Designing a nanobody against monooxygenase nsrS

Target, monooxygenase nsrS from Aspergillus novofumigatus: MPAPADIQAATLNKFLAAWREGSAPDTMALWSDDFKQRLLPLSLGESSFRSRDQAALFYPGLVENLRNWELHIKEIVHDSARGTAAVYATSQADTPFSGEKWTNEYAIFLSFSEDGTKVCRLEEMMDSAFYQSFVPKFQRYLMGLGGLKK

Starting nanobody, numbered sequentially along the chain: AVQLQASGGGFVQPGGSLRLSCAASGFIPGISVMGWFRQAPGKEREFVSYIELPGGETYYEDSVKGRFTISRDNSKNTVYLQMNSLRAEDTATYYCAALVISFGMFGLWYQFYWGQGTQVTVSS

Computed backbone of the complex, before any changes:
């Protein structure tokens, strides 16, 4: 049986607060031992879930490369009977390379642990158009066409 | 973590050829780019070539265009740098690099992973 709705809601609110603050440690503190995470859409080639240990490689230090982080939560759908939630949000920030803004749009899907105090599954649908436009520019910047040489 | 094993360096006469290899292992999902950098003694590390993953687009430093070719074997997560028409100026330690980029709800994160250098010496 799923955990009580109010326990799930408390967990969800902590998760959203950590996301709004850009705090990877506070977000990761809500991951269960069996936490798994995946980026969507699957057409971007990331079809497998990352384990907790694999996801932990990417979450620390997030937003350190972004300034003026803002998150705007647009809609929350909480299905307490199934122990799941979906959140629609947008974010914006300044990037470290000239002329580029971070502007992303999300649908995230999460599941609560059996006791409702942790998140055991996270899937993050991102803006494919932004991703496809932004990633090659960021790659060029990083590889030294934009910043590896002094 | 991604681990890189580079090999193929050596001593060669001007005009000769060498082929460098770099094999990636460990946590592979999310590698965006693999490539090569080089560093001569007393100089800063400089870009040589990279290949985008999964699209396969290749990029080269101007001084190596037409002489060096980067390629990849997706089944083994290995990249190769075929170096032809070598010159004394190509003498350097060559480093394989992988770039992991992660996007998601917290924005962006990146990490370079570096292989051990392999020495390329072109005698003048």
């Amino acid at each position: 049986m799923p955990a009580p709705a109010d326990i799930q809601a408390a967990t969800l609110n902590k998760f959203l607060a950590a996301w709004r603050e850009g705090s990877a440690p506070d977000t990761m503190a809500l991951w269960s031992d069996d936490f798994k995470q995946r980026l969507l859409p699957l057409s971007l080639g990331e079809s497998s879930f990352r384990s907790r240990d694999q996801a932990a490689l990417f979450y620390p230090g997030l937003v350190e490369n972004l300034r003026n982080w803002e998150l705007h939560i647009k809609e929350i759908v909480h299905d307490s009977a199934r122990g799941t939630a979906a959140v629609y949000a947008t974010s914006q920030a300044d990037t470290p390379f000239s002329g580029e803004k971070w502007t992303n749009e999300y649908a995230i899907f999460l599941s609560f642990s059996e006791d409702g105090t942790k998140v055991c599954r996270l899937e993050e649908m991102m803006d494919s158009a932004f991703y496809q436009s932004f990633v090659p520019k960021f790659q060029r910047y990083l590889m030294g066409l934009g910043g590896l040489k002094k | 973590a991604v681990q890189l094993q580079a090999s193929g360096g050596g001593f060669v006469q001007p005009g000769g050829s060498l082929r460098l290899s770099c094999a990636a292992s460990g946590f592979i999902p999310g590698i965006s780019v693999m490539g090569w950098f080089r560093q001569a003694p007393g100089k800063e590390r400089e870009f040589v070539s990279y290949i985008e993953l999964p699209g396969g687009e290749t990029y080269y430093e101007d001084s190596v265009k037409g002489r060096f070719t980067i390629s990849r074997d997706n089944s083994k997560n290995t990249v190769y740098l075929q170096m032809n028409s070598l010159r004394a100026e190509d003498t350097a330690t060559y480093y394989c690099a992988a770039l992991v980029i992660s996007f998601g709800m917290f924005g962006l994160w990146y990490q370079f992973y570096w292989g051990q250098g392999t020495q390329v010496t072109v005698s003048s």

All structures and binding effects here were model predictions, and experiments might show otherwise.

1. The first variant combined L108V and Y110M in CDR3. L108 had touched target W102, F134 and F138, and Y110 target N65, F138 and L142. The predictions suggested essentially unchanged binding, so the starting design remained the running best. V108 kept all three aromatic partners and made a backbone hydrogen bond with target L62, while M110 lost only N65. Other hydrophobic side chains apparently served this patch equally well.

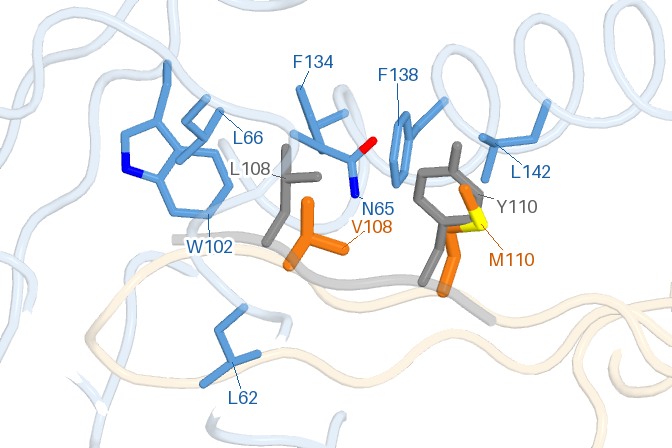
L108V and Y110M are shown near target W102, F134, F138 and L142, with old side chains gray, new ones orange and target residues blue. The close-ups each come from a single predicted structure, whose polar contacts are dashed; some don't hold up in repeat predictions, and the text doesn't count them.

2. S102D placed an acid in CDR3, where serine had rested against target F58. Relative to the running best, the change gave an equivalent predicted binder and was not kept. D102 formed a salt bridge with target R50, but the F58 contact and binder E52's hydrogen bond to target Q139 disappeared. Gains and losses may have cancelled.

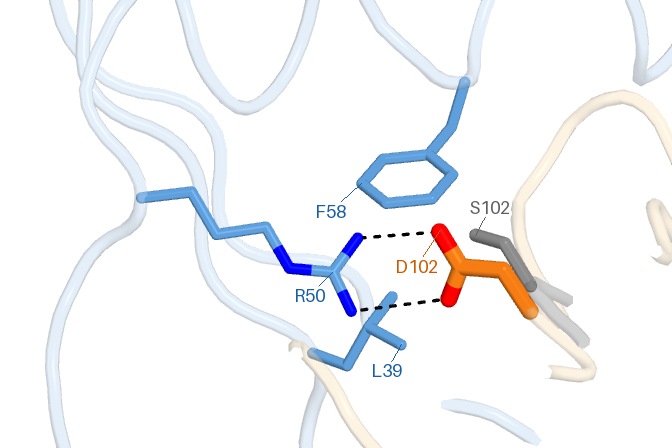
S102D is shown with target L39, R50 and F58.

3. V33L lengthened a CDR1 side chain that lay against target Q139 and M143. In the modelled complex, this variant bound about as favorably as the running best, which stayed in place. Leucine met the same two helix residues, so its extra carbon seemed to add little.

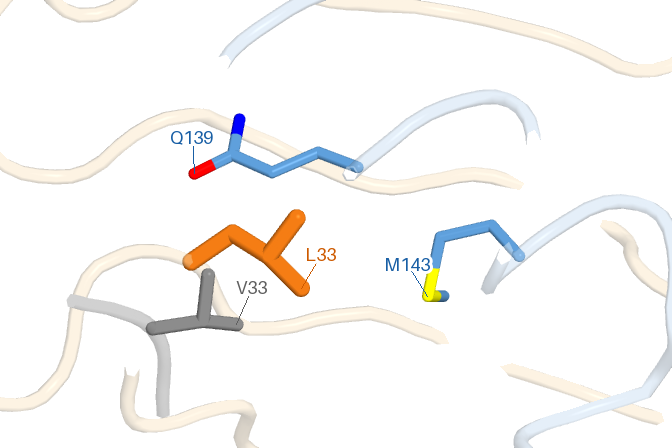
V33L is shown beside target Q139 and M143.

4. V33W, E52Q and F103W altered CDR1, CDR2 and CDR3, respectively. V33 had touched target Q139 and M143, E52 had hydrogen-bonded to Q139, and F103 had sat among target W102, M126, Y131, F134 and V135. With these changes introduced, binding was predicted to weaken, and they were dropped. W33 kept only M143, Q52 lost the hydrogen bond, and W103 exchanged W102, F134 and V135 for target L39 and L44. Tryptophan may have been too bulky at 103, although no change was tested alone.

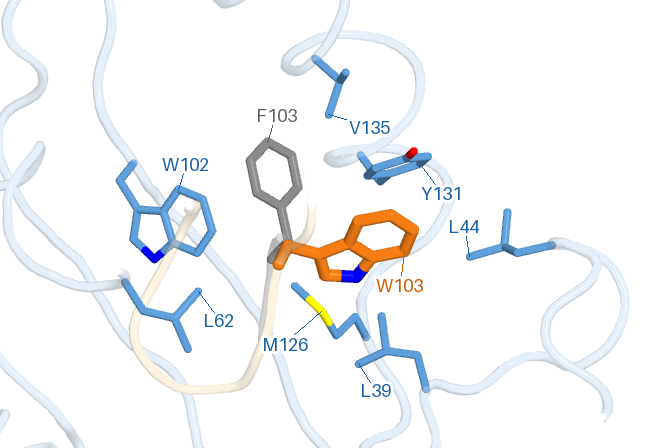
F103W is shown with target L39, L44, W102, M126 and Y131.

5. M105V and W109Y both lay in CDR3. M105 had contacted target F15, W19, Y59, L122 and E124, and W109 target F58, G61 and L62. Per the model, the pair probably left recognition intact, and the running best stood. V105 reached target Y106 and I108 and preserved the backbone hydrogen bonds to W19 and E124, while Y109 kept tryptophan's partners. The backbone at 105 perhaps mattered more than side-chain length.

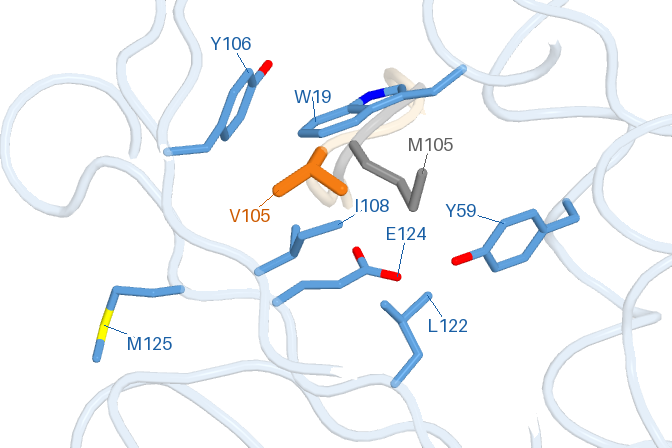
M105V is shown with target W19, Y106, I108 and E124.

6. E52V in CDR2 came with G104H in CDR3. E52 had hydrogen-bonded to target Q139, while G104 had only grazed a group including target L39, W102 and E124. The pair was expected to leave the complex about as stable and was set aside. H104 hydrogen-bonded to target Q37 and met target L39, F58, Y59 and L62, whereas V52 scarcely reached Q139. The contacts did not explain why the added packing brought no gain.

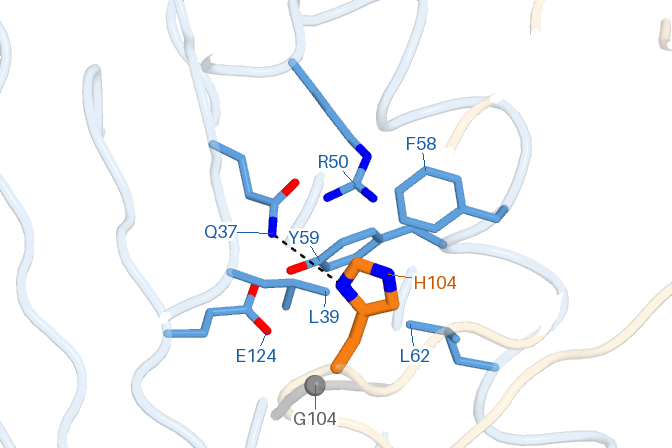
G104H is shown with target Q37, L39, F58, Y59 and L62.

7. F103I and F106L replaced two CDR3 rings with aliphatic side chains. F103 had occupied the pocket around target W102, M126 and Y131, and F106 had touched target W19, G22, S23, A24, T27, Y59 and L62. The calculation suggested better binding, and this variant became the running best. I103 retained every partner, while L106 traded S23 for target V63. With contacts so similar, the smaller branched side chains may simply have fitted with less strain, but neither could be credited separately.

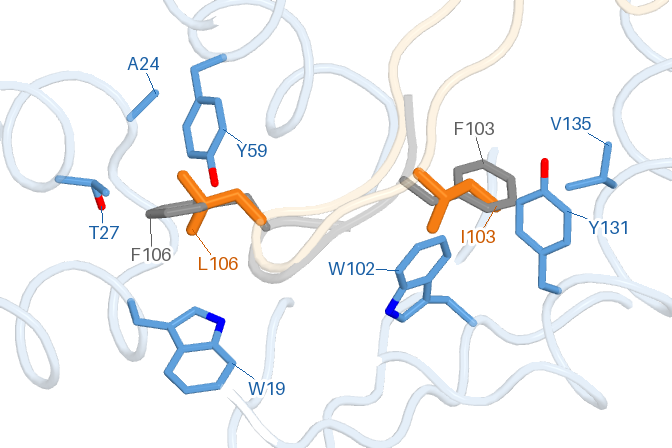
F103I and F106L are shown with target W19, T27, Y59, W102 and Y131.

8. Y50F in CDR2 accompanied W109V and F112D in CDR3. Y50 had touched target M143, W109 target F58, G61 and L62, and F112 target L142, M143 and G147. Relative to the running best, the variant was a far poorer predicted binder and was discarded. F50 and V109 kept their partners, but D112 left its own for target L148 and K149. Removing a ring from the hydrophobic L142 and M143 surface was plausibly costly, as was thinner coverage at 109, though the effects were not separated.

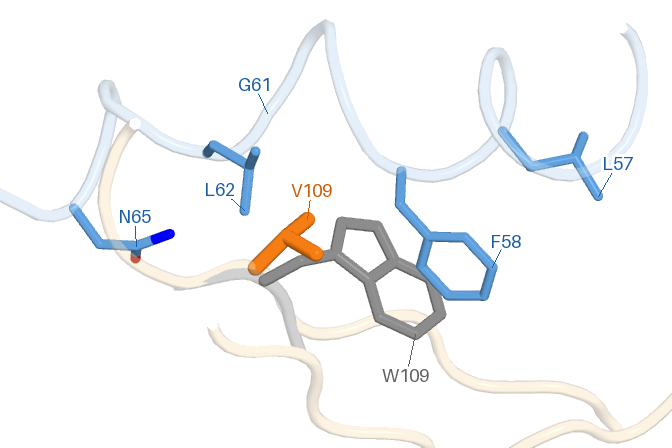
W109V is shown against target F58, G61 and L62.

9. G104W, L108K and Q111W all fell in CDR3. G104 had brushed target L39 and its surroundings, and Q111 target K150. L108 had contacted target N65, L66, W102, F134 and F138. In the computed complex, the variant bound less favorably than the running best and was dropped. The binder shifted, with W104 against target L39, L44 and M126, among others, and both K108 and W111 against target F58. Binder M105 lost its backbone hydrogen bond to target W19. A charge at a hydrophobic site, the added bulk, or both may have displaced the loop.

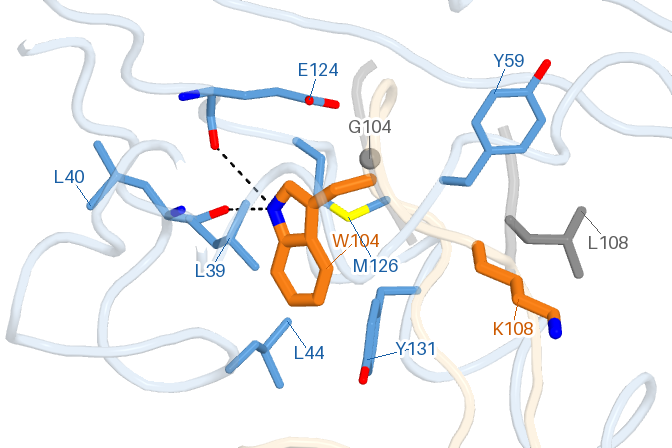
G104W and L108K are shown with target L39, L44, E124, M126 and Y131.

10. I103V, L108A and W109Y shrank three CDR3 side chains. I103 and L108 had shared target W102 and F134, while W109 had covered target F58, G61 and L62. With all three introduced, predicted binding stayed about the same, and they were not adopted. V103 lost target V135, and Y109 kept its partners. A108 lost target L66 but retained its aromatic neighbors and backbone hydrogen bonds to target L62 and N65, which may explain the tolerance.

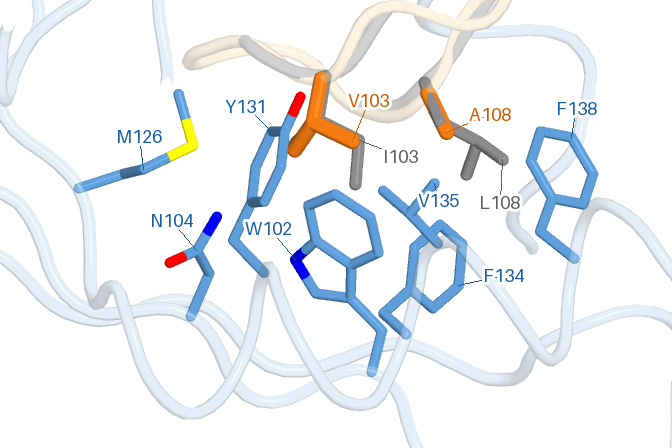
I103V and L108A are shown with target W102, M126, F134 and F138.

11. E52T shortened the CDR2 residue that hydrogen-bonded to target Q139. Per the model, recognition probably remained intact, and the running best was unchanged. Threonine made no such bond and hardly touched Q139. Because this change came alone, it suggested that the bond contributed little, as is common for polar contacts competing with water.

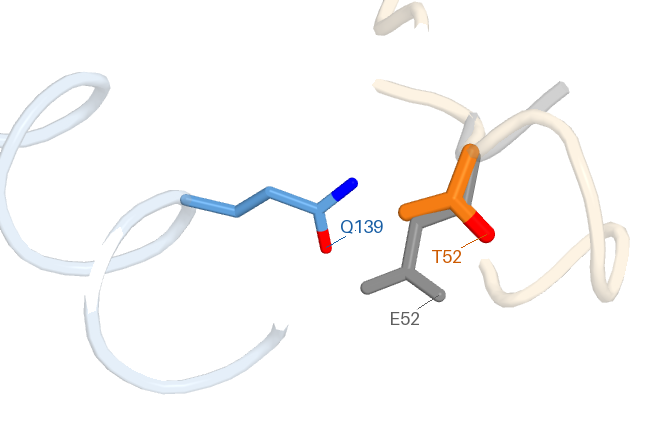
E52T is shown near target Q139, with the old binder laid onto the new pose.

12. E52D in CDR2 joined I103V and M105A in CDR3. E52 had bonded to target Q139, I103 had filled the pocket at target W102, and M105 had touched target F15, W19, L122 and E124. The set was expected to leave binding much the same and was not kept. D52 lost the bond, V103 lost target M126 and V135, and binder L106 shed some contacts. A105 still made backbone hydrogen bonds to W19 and E124, which perhaps held the loop in place.

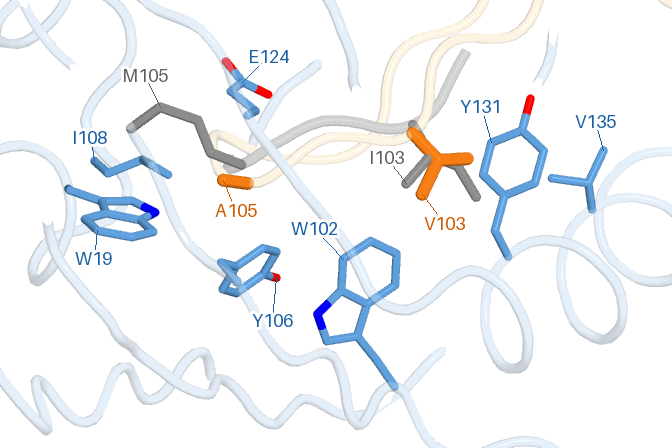
I103V and M105A are shown with target W19, W102, Y106, E124 and Y131.

13. I103R and G107Y enlarged two CDR3 residues. I103 had lain among target W102, M126, Y131, F134 and V135, while G107 had only skimmed target L62, L66, W69 and W102. The predictions suggested poorer binding, and the pair was dropped. In a shifted pose, R103 left W102, F134 and V135 and hydrogen-bonded to the backbone of target L44, while Y107 met target G22, Y59 and V63. Binder M105 again lost its bond to target W19. Arginine probably suited the hydrophobic pocket poorly, though tyrosine may have contributed.

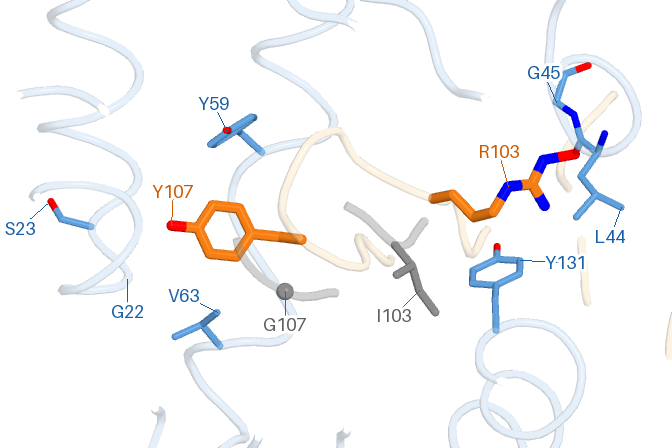
I103R and G107Y are shown with target G22, L44, Y59, V63 and Y131.

14. Y59E replaced a binder CDR2 tyrosine that had hydrogen-bonded to target R140. Relative to the running best, the result was an equivalent binder in the model and was not retained. E59 made a salt bridge with the same arginine, so one polar contact apparently replaced another of similar worth.

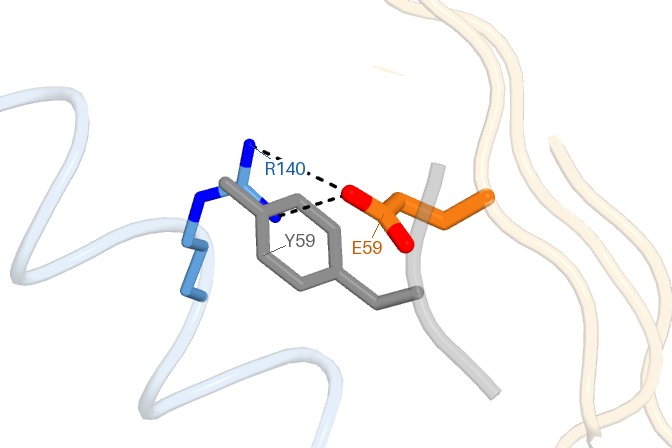
Binder change Y59E is shown beside target R140.

15. L108W and Y110W put larger rings into CDR3. L108 had touched target N65, L66, W102, F134 and F138, and Y110 target N65, F138 and L142. With both introduced, computed binding stayed about level, and the running best stood. W108 additionally reached target T95, P96 and F97, and W110 target K150. The existing side chains probably already supplied most of the useful packing.

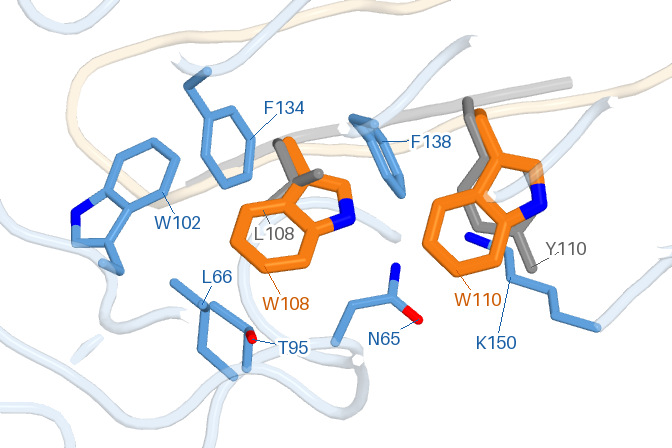
L108W and Y110W are shown with target N65, T95, W102, F138 and K150.

16. G107F added a ring at the CDR3 glycine that had made only glancing contact with target L62, L66, W69 and W102. In the modelled complex, the variant bound more favorably than the running best and replaced it. F107 settled against target L39, F58 and Y59, and binder S102 gained a hydrogen bond to target R50. This single change likely helped by filling unused hydrophobic space. The similar tyrosine in variant 13 had sat differently, perhaps because of its hydroxyl or the accompanying R103.

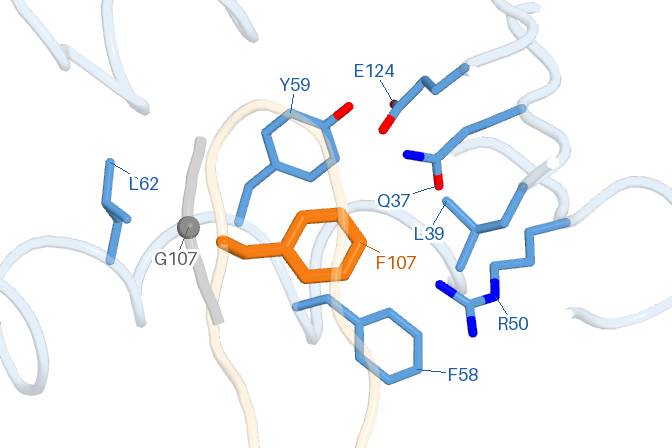
G107F is shown with target L39, R50, F58 and Y59.

17. S32N and V33A in CDR1 came with M105A in CDR3. S32 had grazed target Q139, V33 had touched target Q139 and M143, and M105 target F15, W19, Y106, I108, L122 and E124. These changes were expected to strengthen the complex and were carried forward. N32 and A33 made only faint contacts, A105 kept both backbone hydrogen bonds, and binder L106 now reached F15. Trimming methionine may have let the loop settle around binder F107. However, M105A had been part of the neutral variant 12, and the source of the gain remained uncertain.

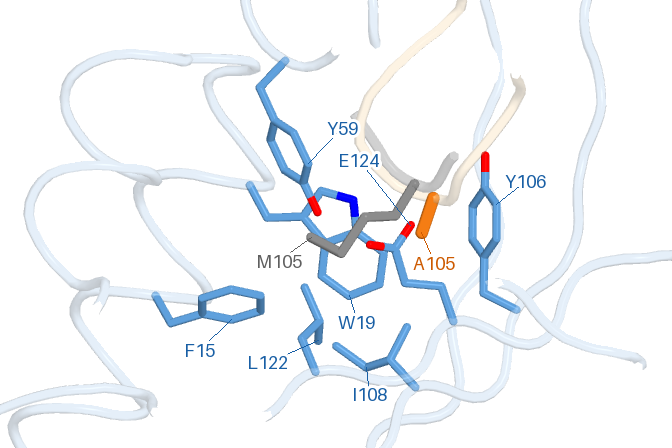
M105A is shown with target F15, W19, Y106 and E124.

The best design overall was variant 17, which carried S32N, V33A, F103I, M105A, F106L and G107F and was predicted to bind far better than the start, with a confidently modelled interface.

Final sequence: AVQLQASGGGFVQPGGSLRLSCAASGFIPGINAMGWFRQAPGKEREFVSYIELPGGETYYEDSVKGRFTISRDNSKNTVYLQMNSLRAEDTATYYCAALVISIGALFLWYQFYWGQGTQVTVSS

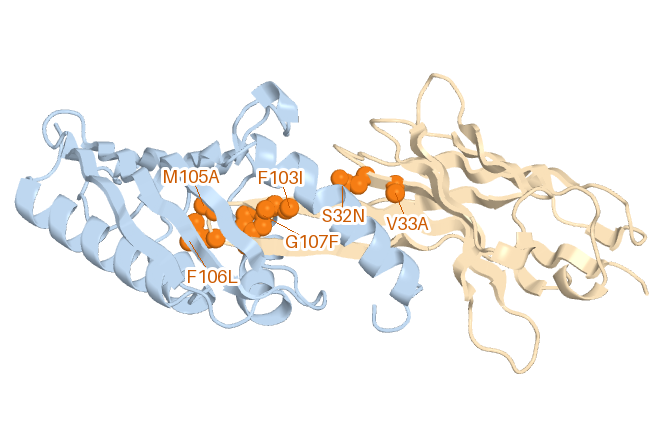
The whole final complex is shown with the target pale blue, the binder pale orange and side chains that differ from the start as orange spheres.

The predictions favored a largely hydrophobic CDR3 with side chains sized to their sites. Isoleucine suited binder position 103, among target W102, M126, Y131 and F134, and leucine suited 106, against target F15, W19, T27 and Y59. Phenylalanine at 107, facing target L39, F58 and Y59, gave the only gain traced to one change. Alanine sufficed at 105, where the backbone bonded to target W19 and E124. Position 108 accepted hydrophobic residues from alanine to tryptophan, and 109 accepted tryptophan or tyrosine. Binder L99, I101, Y110 and F112 together covered the target helix bearing F138, L142 and M143.

Polar changes at binder 52, 59 and 102 brought no predicted benefit. The predictions disfavored variants with a charge at 103, 108 or 112, valine at 109, or tryptophan at 33, 103, 104 or 111, although each appeared only alongside other changes. Overall, they favored filling empty hydrophobic space while preserving the loop's pose and backbone hydrogen bonds.